The target was 3-hydroxyacyl-ACP dehydratase from unclassified Bacteroidota.

Target sequence: MLIENLFNIINKQKIAEGEFLINFNCNSKHIIFEGHFSNKPILPGVTMVQFVRESIEMLYNKKIKLISSKTVKFIHIIDPRIEQNLVLELKINYTDNNVYETRAIIKNDTTTFFQMRGNYAEF

Starting nanobody, numbered sequentially along the chain: EVQLVESGGGLVQPGGSLRLSCVGSGRNSDVLEQGWYRQAPGQEPEFLARIIDKNLIDYADSVKGRFTISRDLAKSTVYLQMDYLKPEDTAVYYCNAGFMGELRQAWGQGTQVTVSS

Co-folded model of the target and the binder:
């Protein structure tokens, strides 16, 4: 996984068909944080989009690509030094057209950081 | 290495407009996210706008409707059009690029925007 050294998966839980919880944290010492801002590392939003894709690939043991997106929202900046208990909530509906209709939320106990709705296909 | 250079900052009166430019050089084929942040003295950094992939655009609520992000791929340039500027928009503005192949990001040096009568 390209983001394996950035995000550390703590555990994975299937809570229903197509519904998963992935507990993770972020490696605050990752090279991606070099530069601005010296006293507040900024996690690029694209890393969360990539983490959703790689999480689906891991859960289904498939190679997929994002073929369309409905929404991508970055609600709050994640501080990797503070957020030690992040959760990725995935709701995936695999359709008759071989599409993974996906809703993703990244949050902690009190704050939602990221929301995405997108469709993936195998390649 | 990717290098980013901002320009277009300056002094403007409340209600005025500025267009910031961010010119990139180096390896551009891996760029998946391009965006703008700002930081005022003594304040936390604030996300403003980003373009992800082809044309997914995201704005912070504080600037939605006033700021517009766009890009010219032929010139390797990202723009931030800022309209209806307010004194609270005074800050150093930074452009940013995120790269998925190497999990890297690049930052510009910053350009000062000052909104004052």
């Amino acid at each position: 996984m390209l983001i394996e050294n950035l995000f550390n998966i703590i555990n994975k839980q299937k809570i229903a068909e197509g519904e998963f919880l992935i507990n993770f944290n972020c490696n605050s010492k990752h090279i991606i944080f070099e530069g601005h801002f010296s006293n507040k590392p900024i996690l690029p939003g694209v890393t969360m989009v990539q983490f959703v894709r790689e999480s689906i690939e891991m859960l289904y043991n498939k190679k997929i690509k994002l073929i369309s997106s409905k929404t991508v929202k970055f609600i709050h900046i994640i501080d990797p030094r503070i957020e030690q208990n992040l959760v990725l909530e995935l709701k995936i509906n695999y359709t008759d057209n071989n599409v993974y209709e996906t809703r993703a939320i990244i949050k902690n106990d009190t704050t939602t950081f990221f929301q995405m709705r997108g469709n993936y296909a195998e390649f | 290495e990717v290098q980013l250079v901002e320009s277009g900052g300056g002094l403007v009166q409340p209600g005025g407009s500025l267009r910031l430019s961010c010119v990139g050089s180096g390896r551009n084929s891996d760029v998946l996210e391009q965006g703008w942040y700002r930081q005022a003295p003594g304040q936390e950094p604030e996300f403003l706008a980003r373009i992800i992939d082809k044309n997914l655009i995201d704005y912070a609520d504080s600037v939605k409707g006033r700021f517009t992000i766009s890009r010219d791929l032929a010139k390797s340039t990202v723009y931030l059009q800022m309209d209806y500027l307010k004194p609270e928009d005074t800050a150093v503005y930074y452009c940013n690029a995120g790269f998925m192949g190497e999990l890297r990001q690049a930052w510009g040096q910053g350009t000062q925007v000052t909104v004052s009568s």

All structures and binding outcomes described here came from a model, and none was measured.

## Trial 1

Gln105Ile, in CDR3, came out behind the starting design, the first reference, in the prediction. Gln105 had hydrogen-bonded to the backbone of target Ile32 and Ile42 and rested against Ile32 and Pro44. Isoleucine's side chain cannot form such bonds, a plausible cause, although the variant could not be placed reliably.

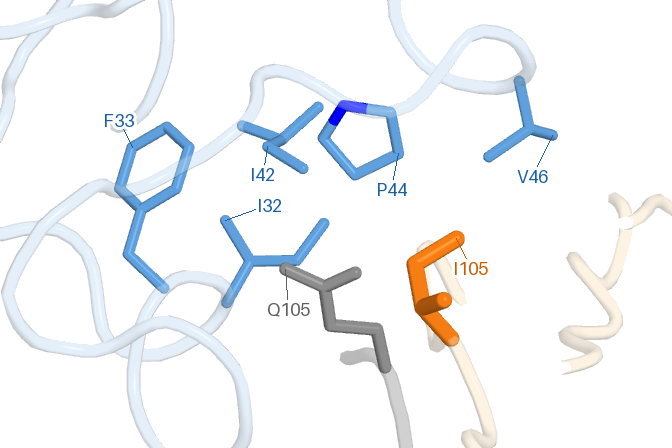
Gln105Ile near target Ile32, Ile42 and Pro44, with the old side chain gray, the new one orange and target residues blue. These views use one predicted model apiece and draw its polar contacts as dashes; some don't hold up in repeat predictions, and the text doesn't count them.

## Trial 2

Glu33Asn + Leu56Asn + Met100Tyr, one swap in each CDR, was predicted to be severely damaging. Glu33 had hydrogen-bonded to the backbone of target Gly45 and Val46, Leu56 had touched target Ser69 and Val72, and Met100 had met target Val46 and Gln50. No dependable complex emerged, and this trial alone could not separate the swaps.

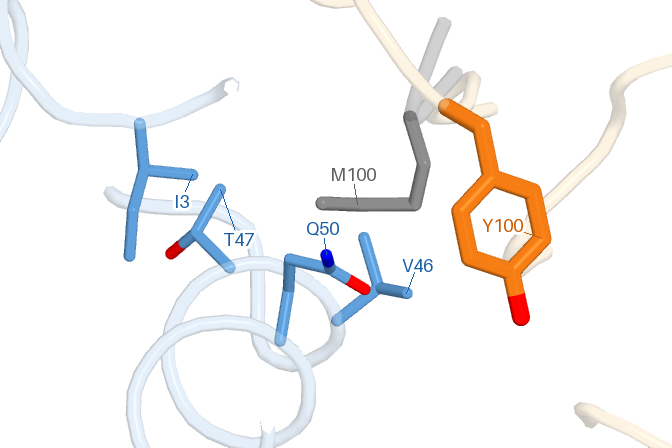
Met100Tyr overlaid on the earlier pose, near target Val46 and Gln50.

## Trial 3

With Arg50Asp + Leu56Ile + Leu103Lys, the nanobody was far less likely to bind, by the model. Arg50 in CDR2 had lain against target Phe74, and Leu103 in CDR3 against target Leu2, Ile3 and His30. Reversing one charge and adding another beside mostly nonpolar partners may have hurt, but the variant's placement was uncertain.

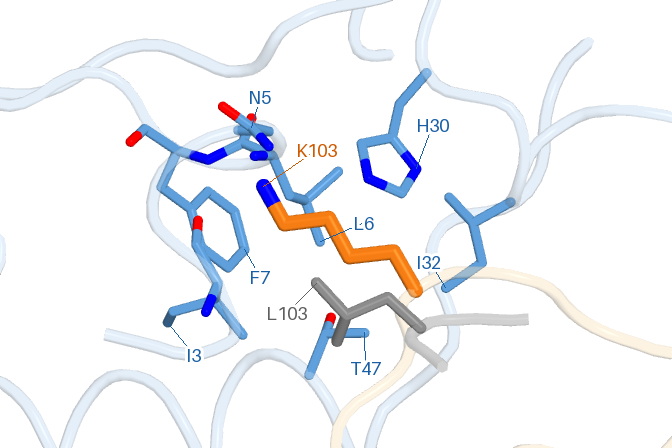
Leu103Lys superimposed on the earlier pose, near target Ile3 and His30.

## Trial 4

Leu103Ala was predicted to be tolerated, and the reference stayed unchanged. Alanine only grazed target Leu2, His30 and Ile32, while Met100 lost target Val46 and Gly108 lost its backbone hydrogen bond to target His36. Leucine's fuller contact therefore seemed dispensable.

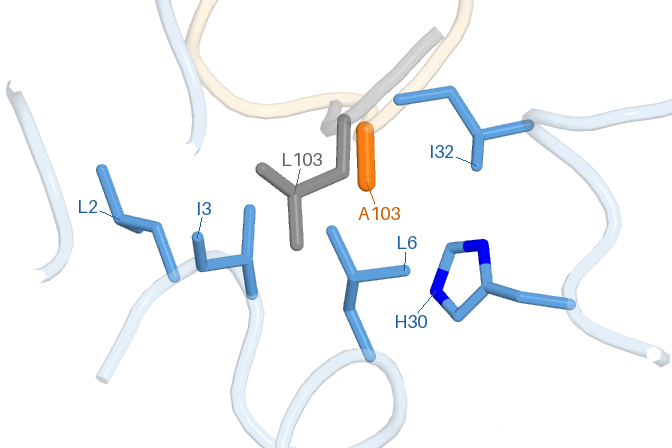
Leu103Ala beside target Leu2, His30 and Ile32.

## Trial 5

The predicted effect of Glu33Asn alone was strongly negative, enough to account for trial 2 without clearing its other swaps. Glu33 had bonded to the target backbone at Gly45 and Val46, where a helix begins. Exposed NH groups at helix starts suit a carboxylate, so the shorter, neutral asparagine was probably a poor substitute, though the model settled on no clear arrangement.

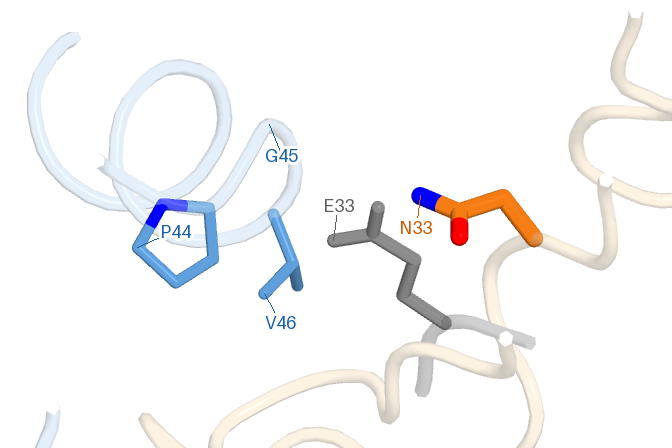
Glu33Asn at target Pro44, Gly45 and Val46.

## Trial 6

Leu56Val + Met100Tyr + Arg104Leu came out far behind in the prediction, without a trustworthy complex. In CDR3, Arg104 had only brushed target Ile32, whereas Met100 had leaned on target Val46 and Gln50. A rigid tyrosine might fit there less well than flexible methionine, but that swap was never tested alone.

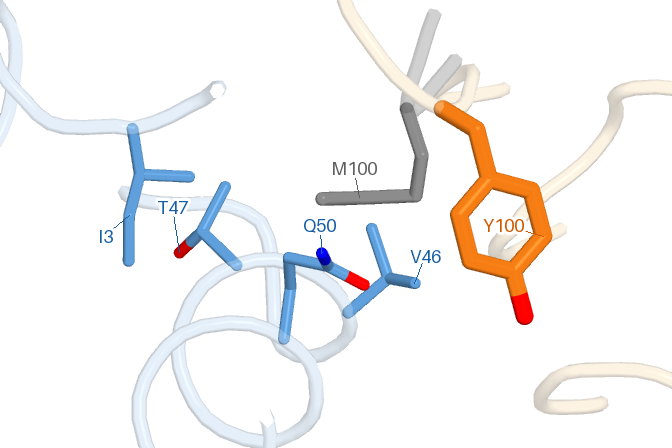
Met100Tyr laid over the earlier pose, among target Val46, Thr47 and Gln50.

## Trial 7

Asp53Tyr, in CDR2, was predicted to be advantageous and entered the reference. Aspartate had made no lasting contact, while tyrosine reached target Val46, Val49 and Leu66 and hydrogen-bonded to Gln50. Covering this nonpolar patch probably outweighed the packing lost at binder Leu32, Leu56 and Gln105. Arg104 also picked up target Ile31.

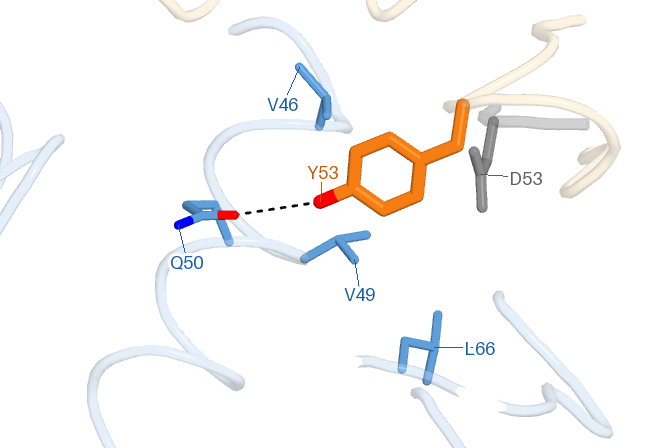
Asp53Tyr with target Val46, Val49, Gln50 and Leu66.

## Trial 8

Asp58Lys, also in CDR2, made the nanobody much less likely to bind, by the model. Asp58 had rested on target Phe74, next to Lys73. Repulsion between the two lysines was one possible reason, but the variant had no reliable placement to support it.

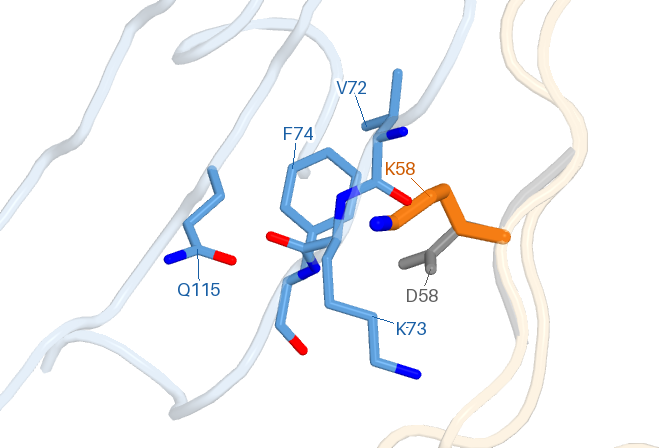
Asp58Lys overlaid on the earlier pose, near target Lys73 and Phe74.

## Trial 9

The predicted effect of Asp58Asn was neutral, and the swap was not kept. The similarly sized asparagine still touched target Phe74, while Leu32 regained target Val46 and Gln105 regained its packing against target Ile32. A negative charge at binder position 58 appeared unnecessary.

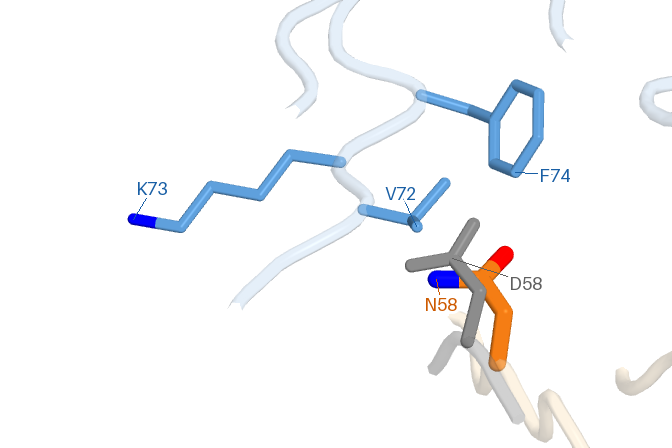
Asp58Asn beside target Val72, Lys73 and Phe74.

## Trial 10

Asp58Asn + Leu103Ile was predicted to be highly damaging and gave no credible complex. Since Asp58Asn alone had been tolerated, this pointed to Ile103 or the combination. Leu103 had touched target Ile3 and His30, yet alanine had earlier served about as well, so those contacts did not explain the drop.

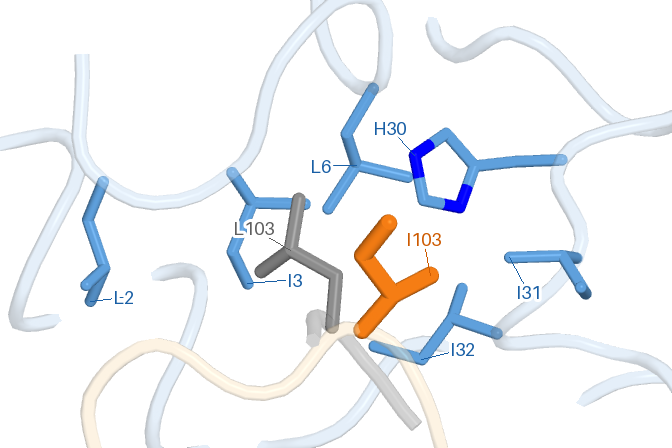
Leu103Ile near target Ile3, His30 and Ile32.

## Trial 11

Gly98Phe, in CDR3, came out ahead in the prediction and joined Tyr53 in the reference. Glycine had offered no stable contact, whereas the ring settled against target Ile32, Pro44 and Val46, probably filling unused hydrophobic space. Among the accompanying shifts, Arg104 formed a salt bridge with target Glu34, and Met100 left target Val46 and Gln50.

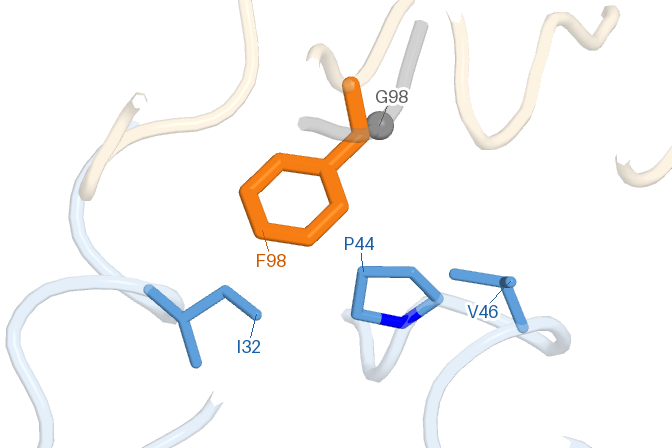
Gly98Phe with target Ile32, Pro44 and Val46.

## Trial 12

For Tyr53Asp + Asp58Val + Leu103Tyr, the predicted effect was sharply negative. Restoring Asp53 removed a contact with target Val46 and the hydrogen bond to target Gln50. Val58 added target Val72, and Tyr103 met target Ile3 instead of Ile31. Undoing trial 7 probably contributed, though framework contacts with target Phe37 and Lys40 also thinned.

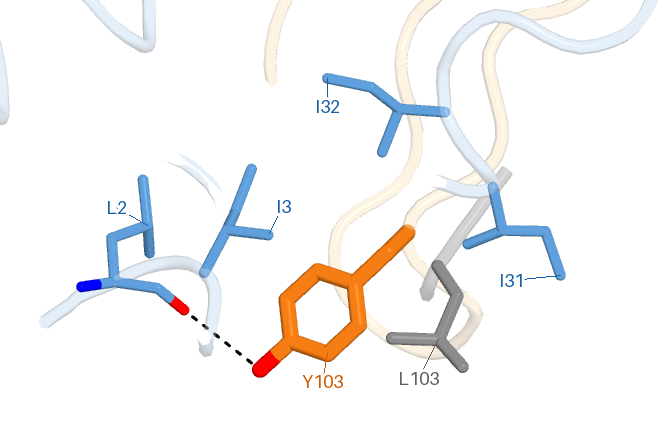
Leu103Tyr near target Ile3, Ile31 and Ile32.

## Trial 13

Lys54Phe + Gln105Ile fell far behind the reference in the prediction. Neither residue at CDR2 position 54 engaged the target consistently. Ile105 touched target Ile32 and Pro44 but lacked glutamine's bonds to the backbone, the likelier cause given trial 1. Binder Arg50 also lost target Gly45 and Phe74, and Asp61 lost a salt bridge to target Lys73.

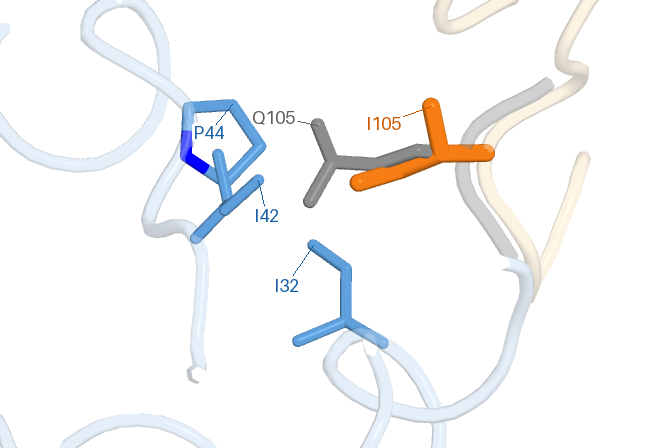
Gln105Ile beside target Ile32, Ile42 and Pro44.

## Trial 14

With Leu32Asp + Met100Leu, the nanobody was more likely to bind, by the model, and both swaps were carried forward. In CDR1, Asp32 kept target Val46 but gave up Leu2. Met100 had by then only skimmed target Leu2, whereas Leu100 sat against target Val46 and Gln50, and Phe98 gained target Thr47. Closer packing around this helix may have helped, but neither swap was isolated.

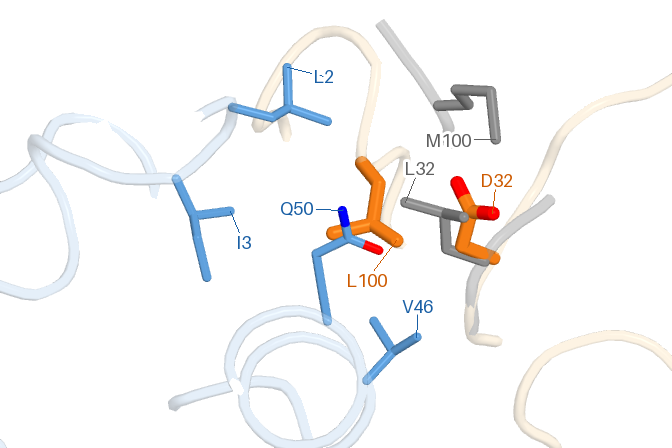
Met100Leu and Leu32Asp near target Leu2, Val46 and Gln50, with the old binder laid onto the new pose.

## Trial 15

Ile52Leu + Lys54Phe + Leu56Val, all in CDR2, had a positive predicted effect and became the reference. Leu52 kept target Val46 and Phe74 but not Gly45, and Val56 kept target Val72. Unlike in trial 13, Phe54 spread across target Val49, Leu66, Ser69 and Val72, while Tyr53 released Val49. The ring plausibly suited this largely nonpolar surface, although the credit belonged to the three swaps together.

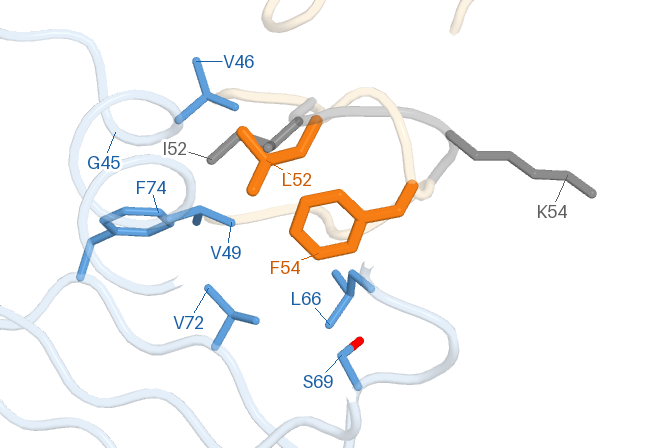
Ile52Leu and Lys54Phe among target Val46, Val49, Leu66, Val72 and Phe74.

## Trial 16

Tyr53Arg + Leu103Thr came out level in the prediction and was not adopted. Arg53 found no steady partner where tyrosine had touched target Val46, and Thr103 kept target His30 but not Ile3. Phe54 also lost target Leu66, Ser69 and Val72. The contacts did not explain why these losses cost so little.

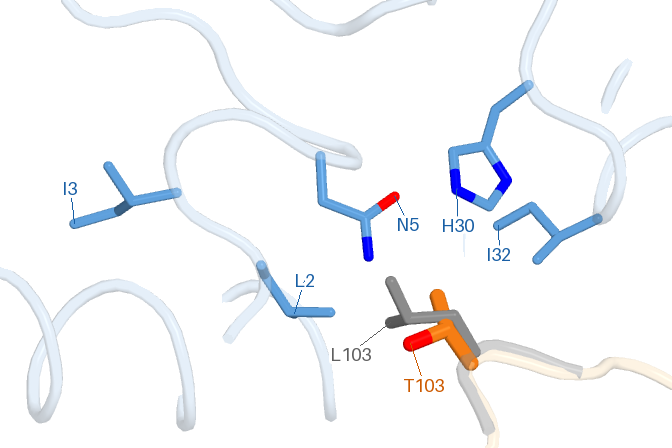
Leu103Thr near target Ile3 and His30.

## Trial 17

Leu52Met + Asp58Phe was predicted to be very damaging. Met52 retained target Val46 and Phe74, Phe58 added target Ile75, and binder Phe47 and Val56 gained contacts too. However, Arg50 lost target Phe74, and Phe54 lost target Val49 and Ser69. The added bulk may have unsettled CDR2, but neither swap could be singled out.

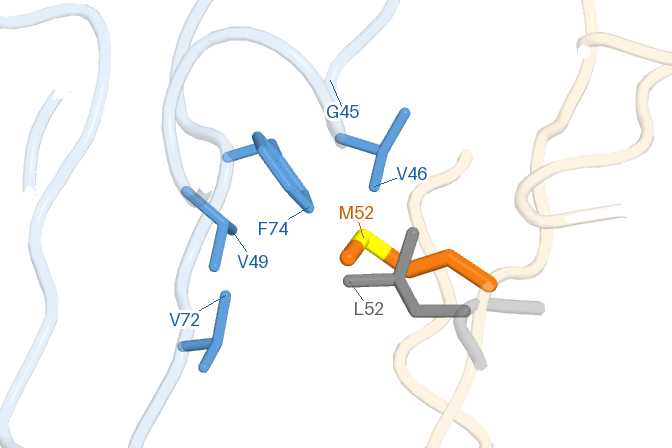
Leu52Met beside target Val46, Val49 and Phe74.

## Final design

The best design was the reference from trial 15, carrying Leu32Asp + Ile52Leu + Asp53Tyr + Lys54Phe + Leu56Val + Gly98Phe + Met100Leu. It came out far ahead of the start in the prediction, with a confidently modelled interface.

Final sequence: EVQLVESGGGLVQPGGSLRLSCVGSGRNSDVDEQGWYRQAPGQEPEFLARILYFNVIDYADSVKGRFTISRDLAKSTVYLQMDYLKPEDTAVYYCNAFFLGELRQAWGQGTQVTVSS

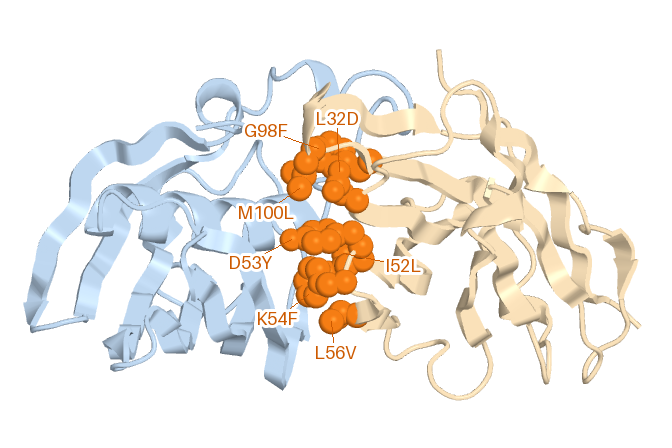
The final complex, with the target pale blue, the binder pale orange and side chains changed from the start as orange spheres.

## What the predictions favored

The predictions favored two polar anchors on the binder: Glu33, bonded to the backbone of target Gly45 and Val46, and Gln105, bonded to that of target Ile32 and Ile42. Framework Tyr37, Tyr94 and Trp107 covered the target loop around Phe37, and binder Glu44 paired with target Lys40, though these were never varied.

Around target Val46, the model preferred aromatic rings at previously idle binder positions 53 and 98, although Tyr53 later appeared replaceable. Phe54 and the aliphatic Leu52, Val56 and Leu100 were favored as parts of combinations. Binder position 58 suited a small polar residue, aspartate or asparagine, and position 103 accepted leucine, alanine or, alongside Arg53, threonine.

The swaps to avoid, by the model, were Glu33Asn, Gln105Ile and Asp58Lys. Combinations containing Tyr100, a hydrophobic residue at 58, or lysine, isoleucine or tyrosine at 103 also fared poorly, though none of those swaps was tested alone.